Designing a nanobody against a KOW domain-containing protein

The target is a KOW domain-containing protein from Eubacteriales: MCSHVSDLVISLAGRDRDEVMLVVREEENFLWLANGKLRRAEKPKRKKRRHTTFVAHCDERTREKLLTTGRLTNSDIRKALSIWAGENQNTDQERESEHG

The starting nanobody, numbered sequentially along its chain: QVQLVESGGGLVQAGGSLRLSCAASRYTSSSLASAWFRRAPGKEREFVAAINWPNGNTYYADSVKGRFTISRDHAKNTVSLQMNSLRPEDTAVYYCAILGRRRVGGDSTYKMYWGQGTRVTVSA

Predicted structure:
Amino acid sequence: MCSHVSDLVISLAGRDRDEVMLVVREEENFLWLANGKLRRAEKPKRKKRRHTTFVAHCDERTREKLLTTGRLTNSDIRKALSIWAGENQNTDQERESEHG
Amino acid sequence: QVQLVESGGGLVQAGGSLRLSCAASRYTSSSLASAWFRRAPGKEREFVAAINWPNGNTYYADSVKGRFTISRDHAKNTVSLQMNSLRPEDTAVYYCAILGRRRVGGDSTYKMYWGQGTRVTVSA
């Protein structure tokens, strides 16, 4: 399965190995990845496609925003990752650290 | 620190079924999701299926939809993959993975933890 802009992938090498990140830009043999934290949207990490593996398509709203505007904020990226992880789909409110 | 043990792999004829299981030997309560990935000889590791632990939502690669079913047993802290209508192209080493939330220096990231894999061979 080939990864494209807006997909969620796992890094397979380097300092961010095993980390789940969002593809903000793609090239023929490279992906640009961000997690909205240390890998900020404005400074994504360029990785060879072979050093990534596809994990999921992100939610439709995030995908549409990225494809139509070309940009996601760090908050957008963090939200997309949390939706995939199921944290935003819980109906119960849980304690959150807003700024931590 | 988390260790995952896959089981249930083996040799099966095309059209057959297998059920894979994955158990965590050093489990934490912060696990968010479990997944199966596979790696065929000479190919890259690819996503197969995932299940969210809290809400039970499932996700599948297009190539396995309708044939594979991921499920969880929260009493045993195991996740299973029921594989039906197997094809030779499903031949691969199947890896169990668990998604965990990690805080490092005030940063919250999502990391995958991998098992060692179980081999599935589907013969014509």

All structures here are computer models, and every effect on binding is predicted from them rather than measured.

1. The first mutant combines p.Ser108Glu, p.Thr109Tyr and p.Tyr110Arg in the binder's CDR3. Ser108 grazes target Lys37, and Thr109 rests on target Glu19. Tyr110 lies against target Val20, Leu81, Ser82, Ala85 and Glu87, pairing backbones with Val20 and hydrogen-bonding to Glu87. Affinity is estimated to be far lower than that of the starting design, which remains the incumbent, the best design so far. The mutant cannot be reliably placed on the target. A charged arginine may suit the tyrosine's largely nonpolar site poorly, but any of the swaps could contribute.

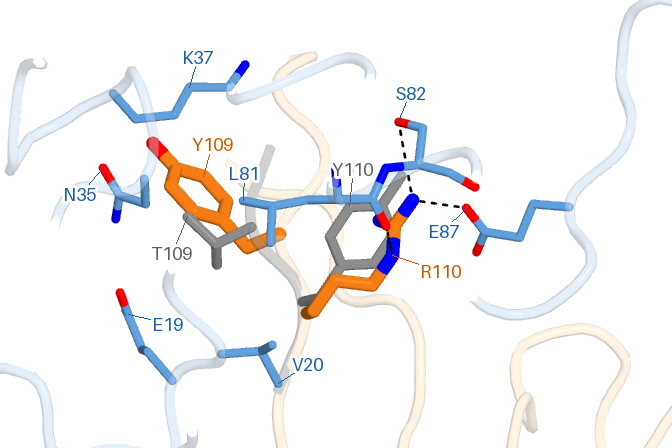
The p.Tyr110Arg and p.Thr109Tyr swaps, with old side chains gray, new ones orange, and target Glu19, Val20, Asn35, Lys37, Leu81, Ser82 and Glu87 blue. In every panel, a dashed line is a polar contact in that particular model; only those that persist from model to model count as bonds in the text.

2. The swap p.Ser31Leu enlarges a CDR1 residue that has no lasting contact with the target. The predicted effect on binding is positive, and this mutant becomes the incumbent. Leu31 makes no consistent contact either, so the contacts do not explain the gain.

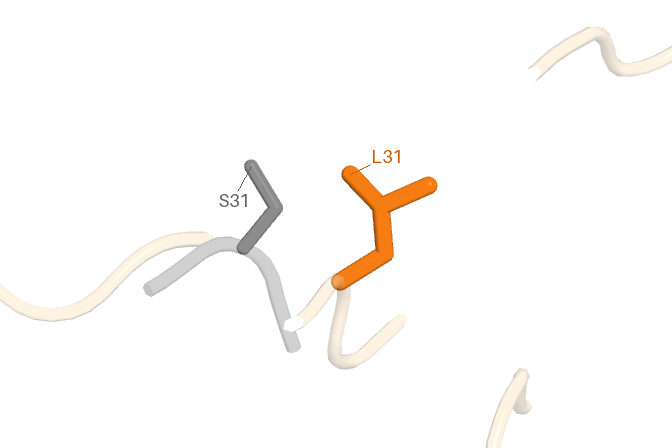
The p.Ser31Leu swap, with no target residue near enough to draw.

3. In CDR3, p.Arg101Val replaces an arginine that forms a salt bridge with target Glu87 but also sits near the like charge of target Lys37. It yields a binder expected to grip less firmly than the incumbent. Val101 only brushes Glu87. Binder Asp107 loses touch with target Lys37, while binder Leu32 meets target Ala85. The salt bridge is probably worth more than any relief from charge repulsion.

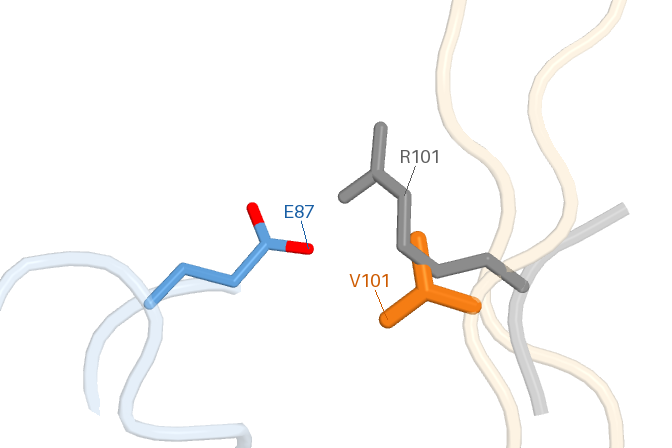
The p.Arg101Val swap with target Glu87.

4. This mutant carries p.Leu99Tyr, p.Ser108Arg and p.Tyr110Glu, all in CDR3. In the incumbent, Leu99 lies against target Trp84 and Ala85, Ser108 hydrogen-bonds to target Lys37, and Tyr110 occupies the site around target Val20 and Leu81. We would expect binding to be much weaker than the incumbent's. No dependable bound arrangement emerges. Glutamate at 110 would remove an aromatic ring and bring negative charge near target Glu87, a plausible cost that cannot be separated from the other swaps.

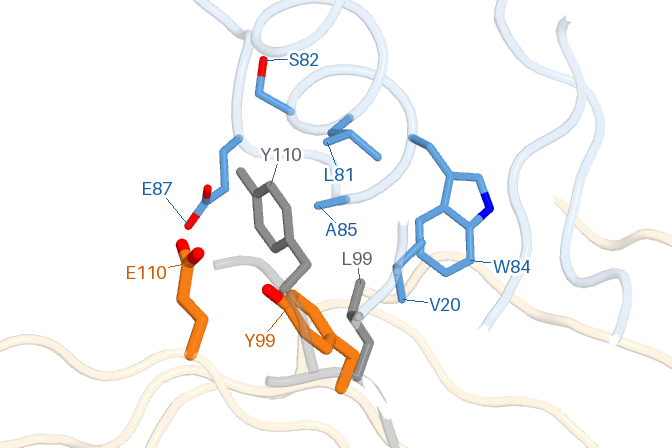
The p.Tyr110Glu and p.Leu99Tyr swaps, overlaid on the earlier design's pose, with target Val20, Leu81, Ser82, Trp84, Ala85 and Glu87.

5. The single swap p.Tyr110His changes the ring that touches target Val20, Leu81, Ser82, Ala85 and Glu87. Estimated affinity falls far below the incumbent's. The model finds no convincing placement, so new contacts cannot be read. Here the loss belongs to position 110 alone, suggesting that a smaller, more polar ring cannot stand in for tyrosine.

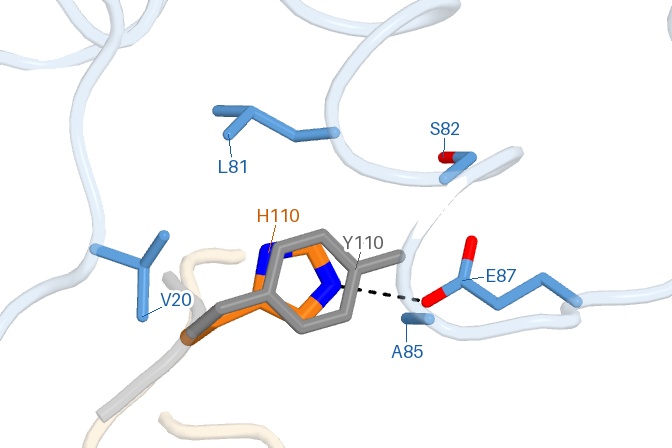
The p.Tyr110His swap with target Val20, Leu81, Ser82, Ala85 and Glu87.

6. Next, p.Arg101Ile, p.Ser108Lys and p.Tyr110Pro come together. The old residues supply, respectively, the salt bridge to target Glu87, hydrogen bonds to target Lys37, and packing and backbone pairing at target Val20. The predicted binding outlook is strongly negative. How this mutant would sit is uncertain. Proline lacks both an aromatic ring and a backbone NH, and Lys108 might repel target Lys37, so several causes are possible.

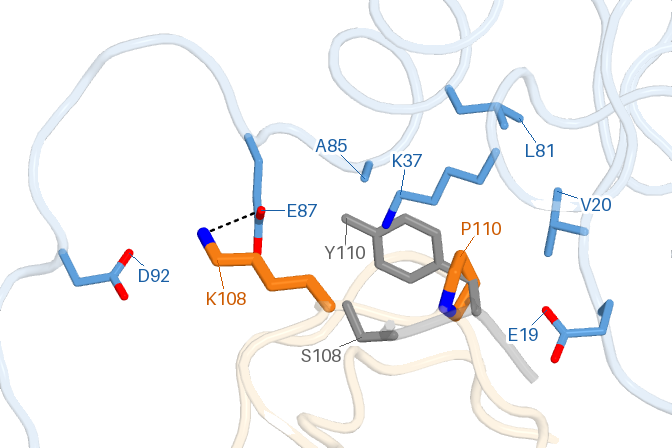
The p.Tyr110Pro and p.Ser108Lys swaps with target Glu19, Val20, Lys37, Leu81, Ala85, Glu87 and Asp92.

7. On its own, p.Ser108Pro replaces the serine whose backbone and side chain hydrogen-bond to target Lys37. The resulting binder is predicted to hold the target less firmly than the incumbent does. Pro108 keeps no regular contact with the target. Losing the hydrogen bonds is a likely cause, and proline may also constrain the loop unfavorably.

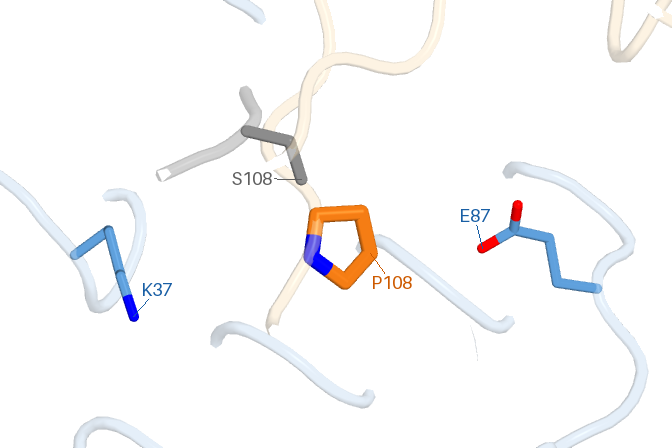
The p.Ser108Pro swap with target Lys37 and Glu87.

8. This mutant joins p.Ala33Gln in CDR1, p.Trp53Arg in CDR2 and p.Met112Ala in CDR3. Neither Ala33 nor Trp53 consistently reaches the target, while Met112 touches target Ile10 and Val20 and pairs backbones with target Asp18. We would expect much stronger binding than the incumbent's, and all three swaps are carried forward. Gln33 rests on target Trp84 and hydrogen-bonds to it, whereas Arg53 finds no stable partner. Ala112 gives up Val20 but keeps the other contacts. Binder Leu99 trades target Ala85 for Ile10 and Val55, and binder Tyr110 trades target Ser82 for Trp84. The new hydrogen bond may help, as may repacking around a smaller residue 112, but no swap can be credited individually.

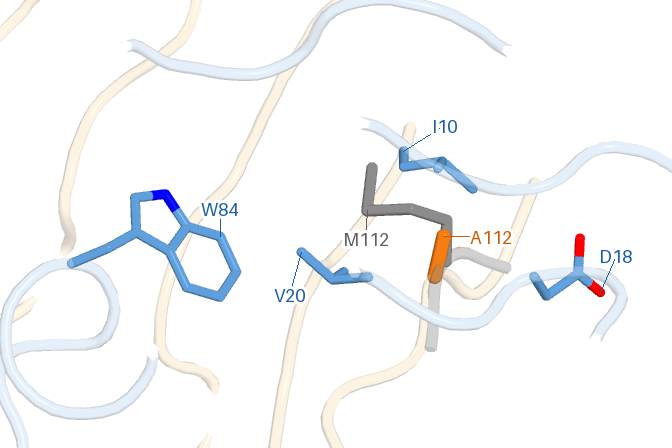
The p.Met112Ala swap with target Ile10, Asp18, Val20 and Trp84.

9. The swap p.Leu99His alters the CDR3 leucine now nestled among target Ile10, Val55 and Trp84. Affinity is estimated to be far lower than the new incumbent's. His99 still meets Ile10 and Trp84 but loses Val55, and binder Ala112 gains packing against target Asp18. A polar imidazole is probably a poor match for this hydrophobic patch.

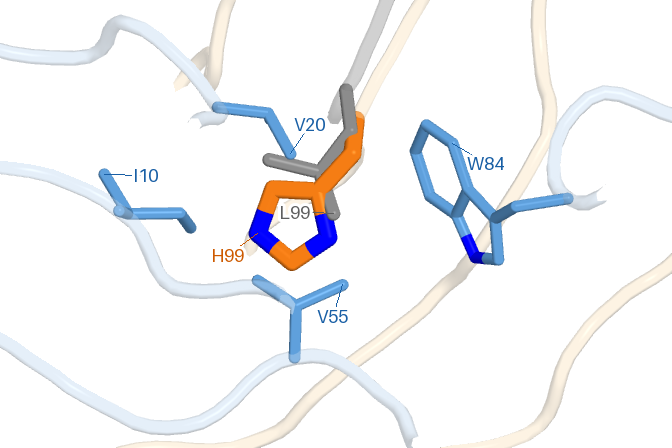
The p.Leu99His swap with target Ile10, Val20, Val55 and Trp84.

10. Now p.Tyr110His is tested in the current background, where the tyrosine touches target Val20, Leu81, Trp84, Ala85 and Glu87. The computed outlook for binding is strongly negative. His110 retains the hydrogen bonds to Val20 and Glu87 and most of the packing, losing only Ala85. So small a change hardly explains so large a drop, though tyrosine's broader nonpolar surface may matter.

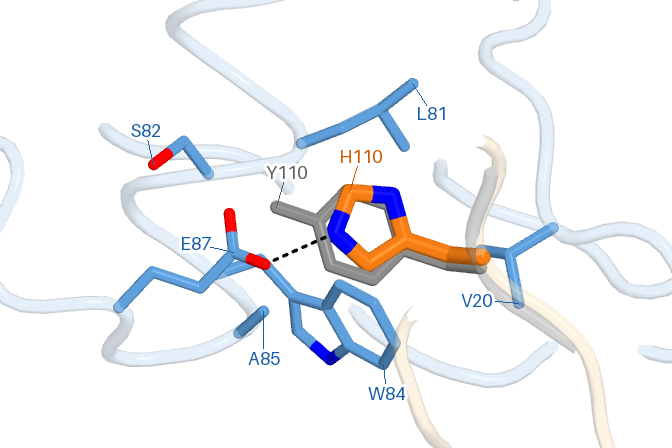
The p.Tyr110His swap with target Val20, Leu81, Ser82, Trp84, Ala85 and Glu87.

11. In CDR1, p.Leu32Ile moves the branch point of a side chain that leans on target Glu87. It yields a binder predicted to grip more firmly than the incumbent, which it replaces. Ile32 lies against target Trp84 and Ala85, and the nanobody shifts its seating. Binder Gln33 gains a hydrogen bond to the backbone of target Val55. In the framework, Glu44 gains a salt bridge with target Arg50 and Phe47 reaches target Met1, while Phe37 leaves target Ile10 and Val55 and Arg45 loses its backbone hydrogen bond to target Thr53. The benefit may come from giving residue 32 nonpolar partners, from the wider rearrangement, or both.

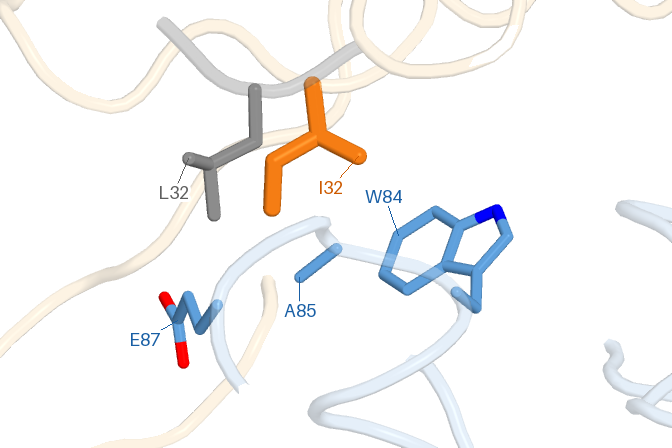
The p.Leu32Ile swap with target Trp84, Ala85 and Glu87.

12. This mutant combines p.Ile32Leu and p.Gln33Leu with p.Lys111Arg in CDR3. Ile32 touches target Trp84 and Ala85, Gln33 hydrogen-bonds to target Val55 and Trp84, and Lys111 lies along target Glu19. Binding is expected to be much weaker than the incumbent's. Leu32 returns to target Glu87, Leu33 touches Trp84 without either hydrogen bond, and Arg111 only skims target Arg17 through Val20. Binder Pro54 also loses target Ala85 and Gly86. The CDR1 swaps are plausible causes, although this mutant does not isolate them.

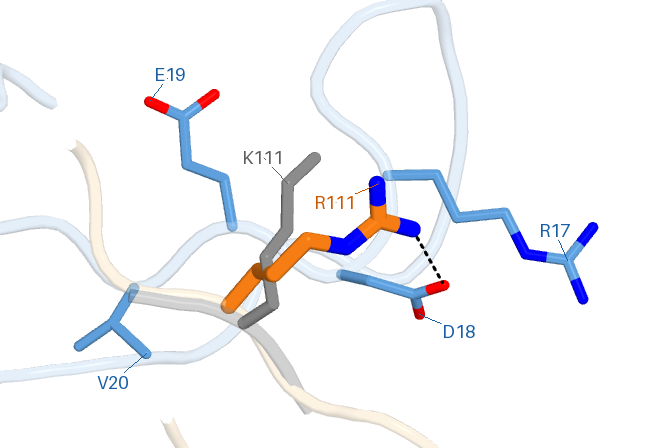
The p.Lys111Arg swap with target Arg17, Asp18, Glu19 and Val20.

13. Taken alone, p.Lys111Arg keeps the positive charge on the residue beside target Glu19. Estimated affinity is close to the incumbent's, and lysine stays. Arg111 contacts target Asp18 and hydrogen-bonds to the backbone of target Arg17. These contacts apparently just balance the one lost, which suggests that the previous mutant suffers mainly from its CDR1 swaps.

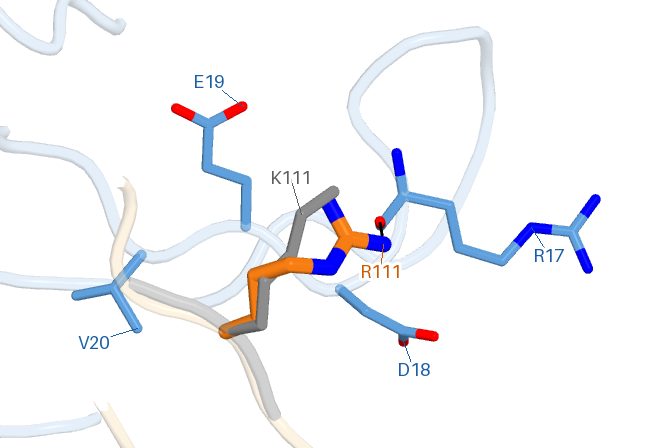
The lone p.Lys111Arg swap with target Arg17, Asp18, Glu19 and Val20.

14. Here p.Ile32Leu and p.Lys111Arg accompany p.Ser108Ile. Ile32 sits on target Trp84 and Ala85 and Lys111 on target Glu19, while Ser108 now only grazes target Lys37. The modelled binding outlook is strongly negative. Leu32 moves to target Glu87, Ile108 brushes Lys37, and Arg111 forms a salt bridge with target Asp18. The nanobody shifts, regaining its older framework contacts and losing those that came with Ile32, including the bond from binder Gln33 to target Val55. Reverting position 32 probably contributes, but a cost from Ile108 cannot be excluded.

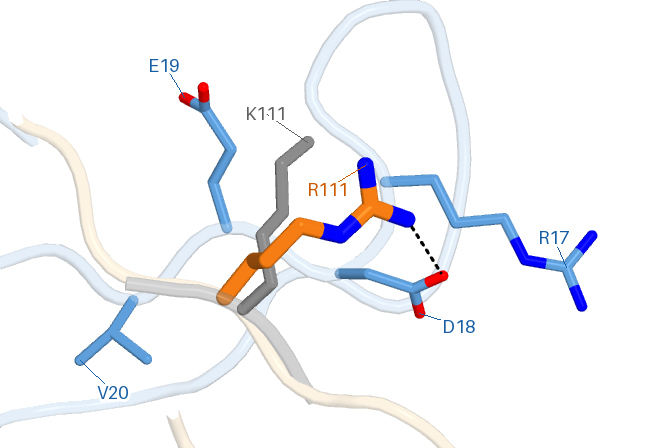
The p.Lys111Arg swap in this combination, with target Arg17, Asp18, Glu19 and Val20.

15. In CDR2, p.Tyr59Val shrinks a residue that spans target Phe54, Ala56 and His57. The binder is predicted to grip about as firmly as the incumbent, and the swap is not kept. Val59 touches only Phe54, so the contacts with Ala56 and His57 seem to add little.

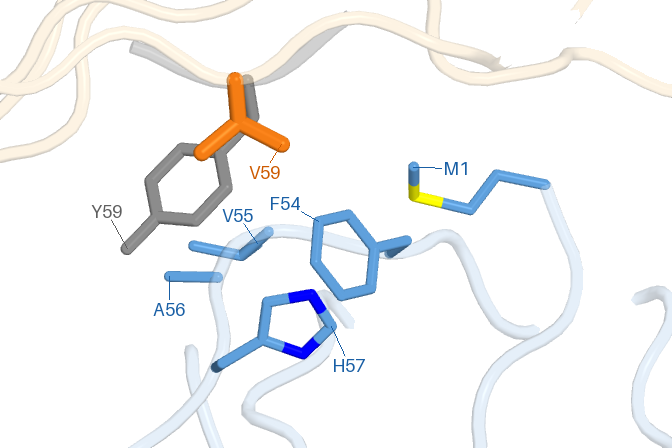
The p.Tyr59Val swap with target Met1, Phe54, Val55, Ala56 and His57.

16. This mutant carries p.Pro54Asp in CDR2 with p.Arg101Ile and p.Tyr110Met. Pro54 rests on target Ala85 and Gly86, Arg101 pairs with target Glu87, and Tyr110 hydrogen-bonds to that glutamate from its largely nonpolar site. We would expect far weaker binding than the incumbent's. Asp54 scarcely reaches target Gly86 and Gln89, and Ile101 meets Ala85 with no salt bridge. Met110 keeps target Val20, Leu81 and Trp84 but loses Ala85 and Glu87. Binder Gln33 loses its hydrogen bonds and binder Glu44 its salt bridge. The combined loss of polar contacts is a likely cause, with each swap's share unknown.

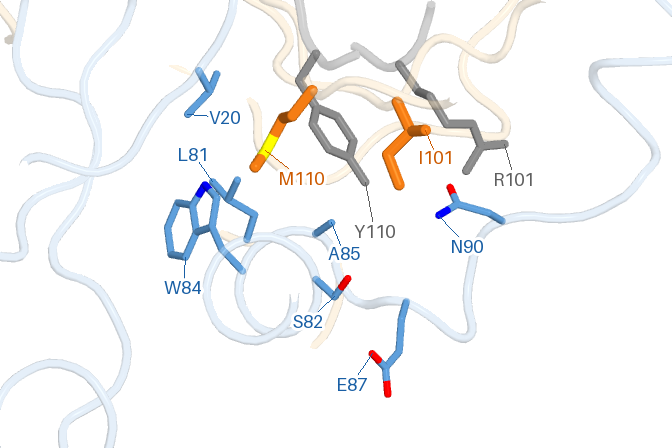
The p.Tyr110Met and p.Arg101Ile swaps with target Val20, Leu81, Ser82, Trp84, Ala85, Glu87 and Asn90.

17. The swap p.Ile32Val trims a carbon from the side chain touching target Trp84 and Ala85. Affinity is estimated to be near the incumbent's, and isoleucine stays. Val32 keeps both contacts. Valine and isoleucine branch at the beta carbon and leucine does not, so shape seems to matter more than size here.

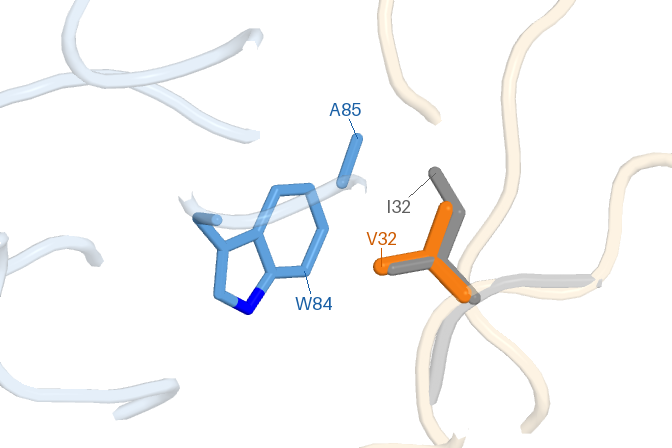
The p.Ile32Val swap with target Trp84 and Ala85.

The best design overall is mutant 11, which carries p.Ser31Leu, p.Leu32Ile, p.Ala33Gln, p.Trp53Arg and p.Met112Ala. Its interface is modelled with confidence, and it is predicted to bind far better than the starting nanobody.

Its sequence is: QVQLVESGGGLVQAGGSLRLSCAASRYTSSLIQSAWFRRAPGKEREFVAAINRPNGNTYYADSVKGRFTISRDHAKNTVSLQMNSLRPEDTAVYYCAILGRRRVGGDSTYKAYWGQGTRVTVSA

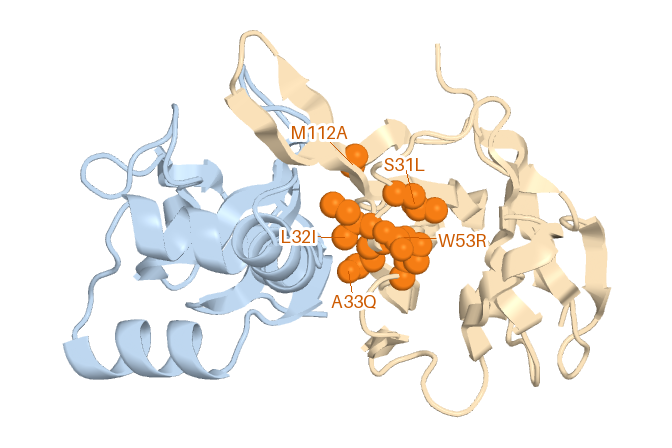
The whole final complex, with the target pale blue, the binder pale orange, and side chains that differ from the start as orange spheres.

The predictions favor a binder whose CDR3 covers the nonpolar surface formed by target Ile10, Val20, Val55, Leu81 and Trp84, while pairing backbones with target Asp18 and Val20. They favor tyrosine at binder position 110 and a hydrophobic leucine at 99, with histidine very costly at either. Arg101 is preferred to valine, probably for its salt bridge with target Glu87, and Ser108 to proline.

In CDR1, the predictions favor a beta-branched isoleucine or valine at 32, against target Trp84 and Ala85, and leucine at 31 for reasons the contacts leave open. A hydrogen-bonding glutamine at 33 also looks useful, although its gain is seen only together with Arg53 and Ala112. Binder position 111 accepts lysine or arginine, and 59 accepts tyrosine or valine. The changes the predictions most disfavor are replacing Tyr110, putting a polar ring at 99, and combinations that undo CDR1's contacts around target Trp84.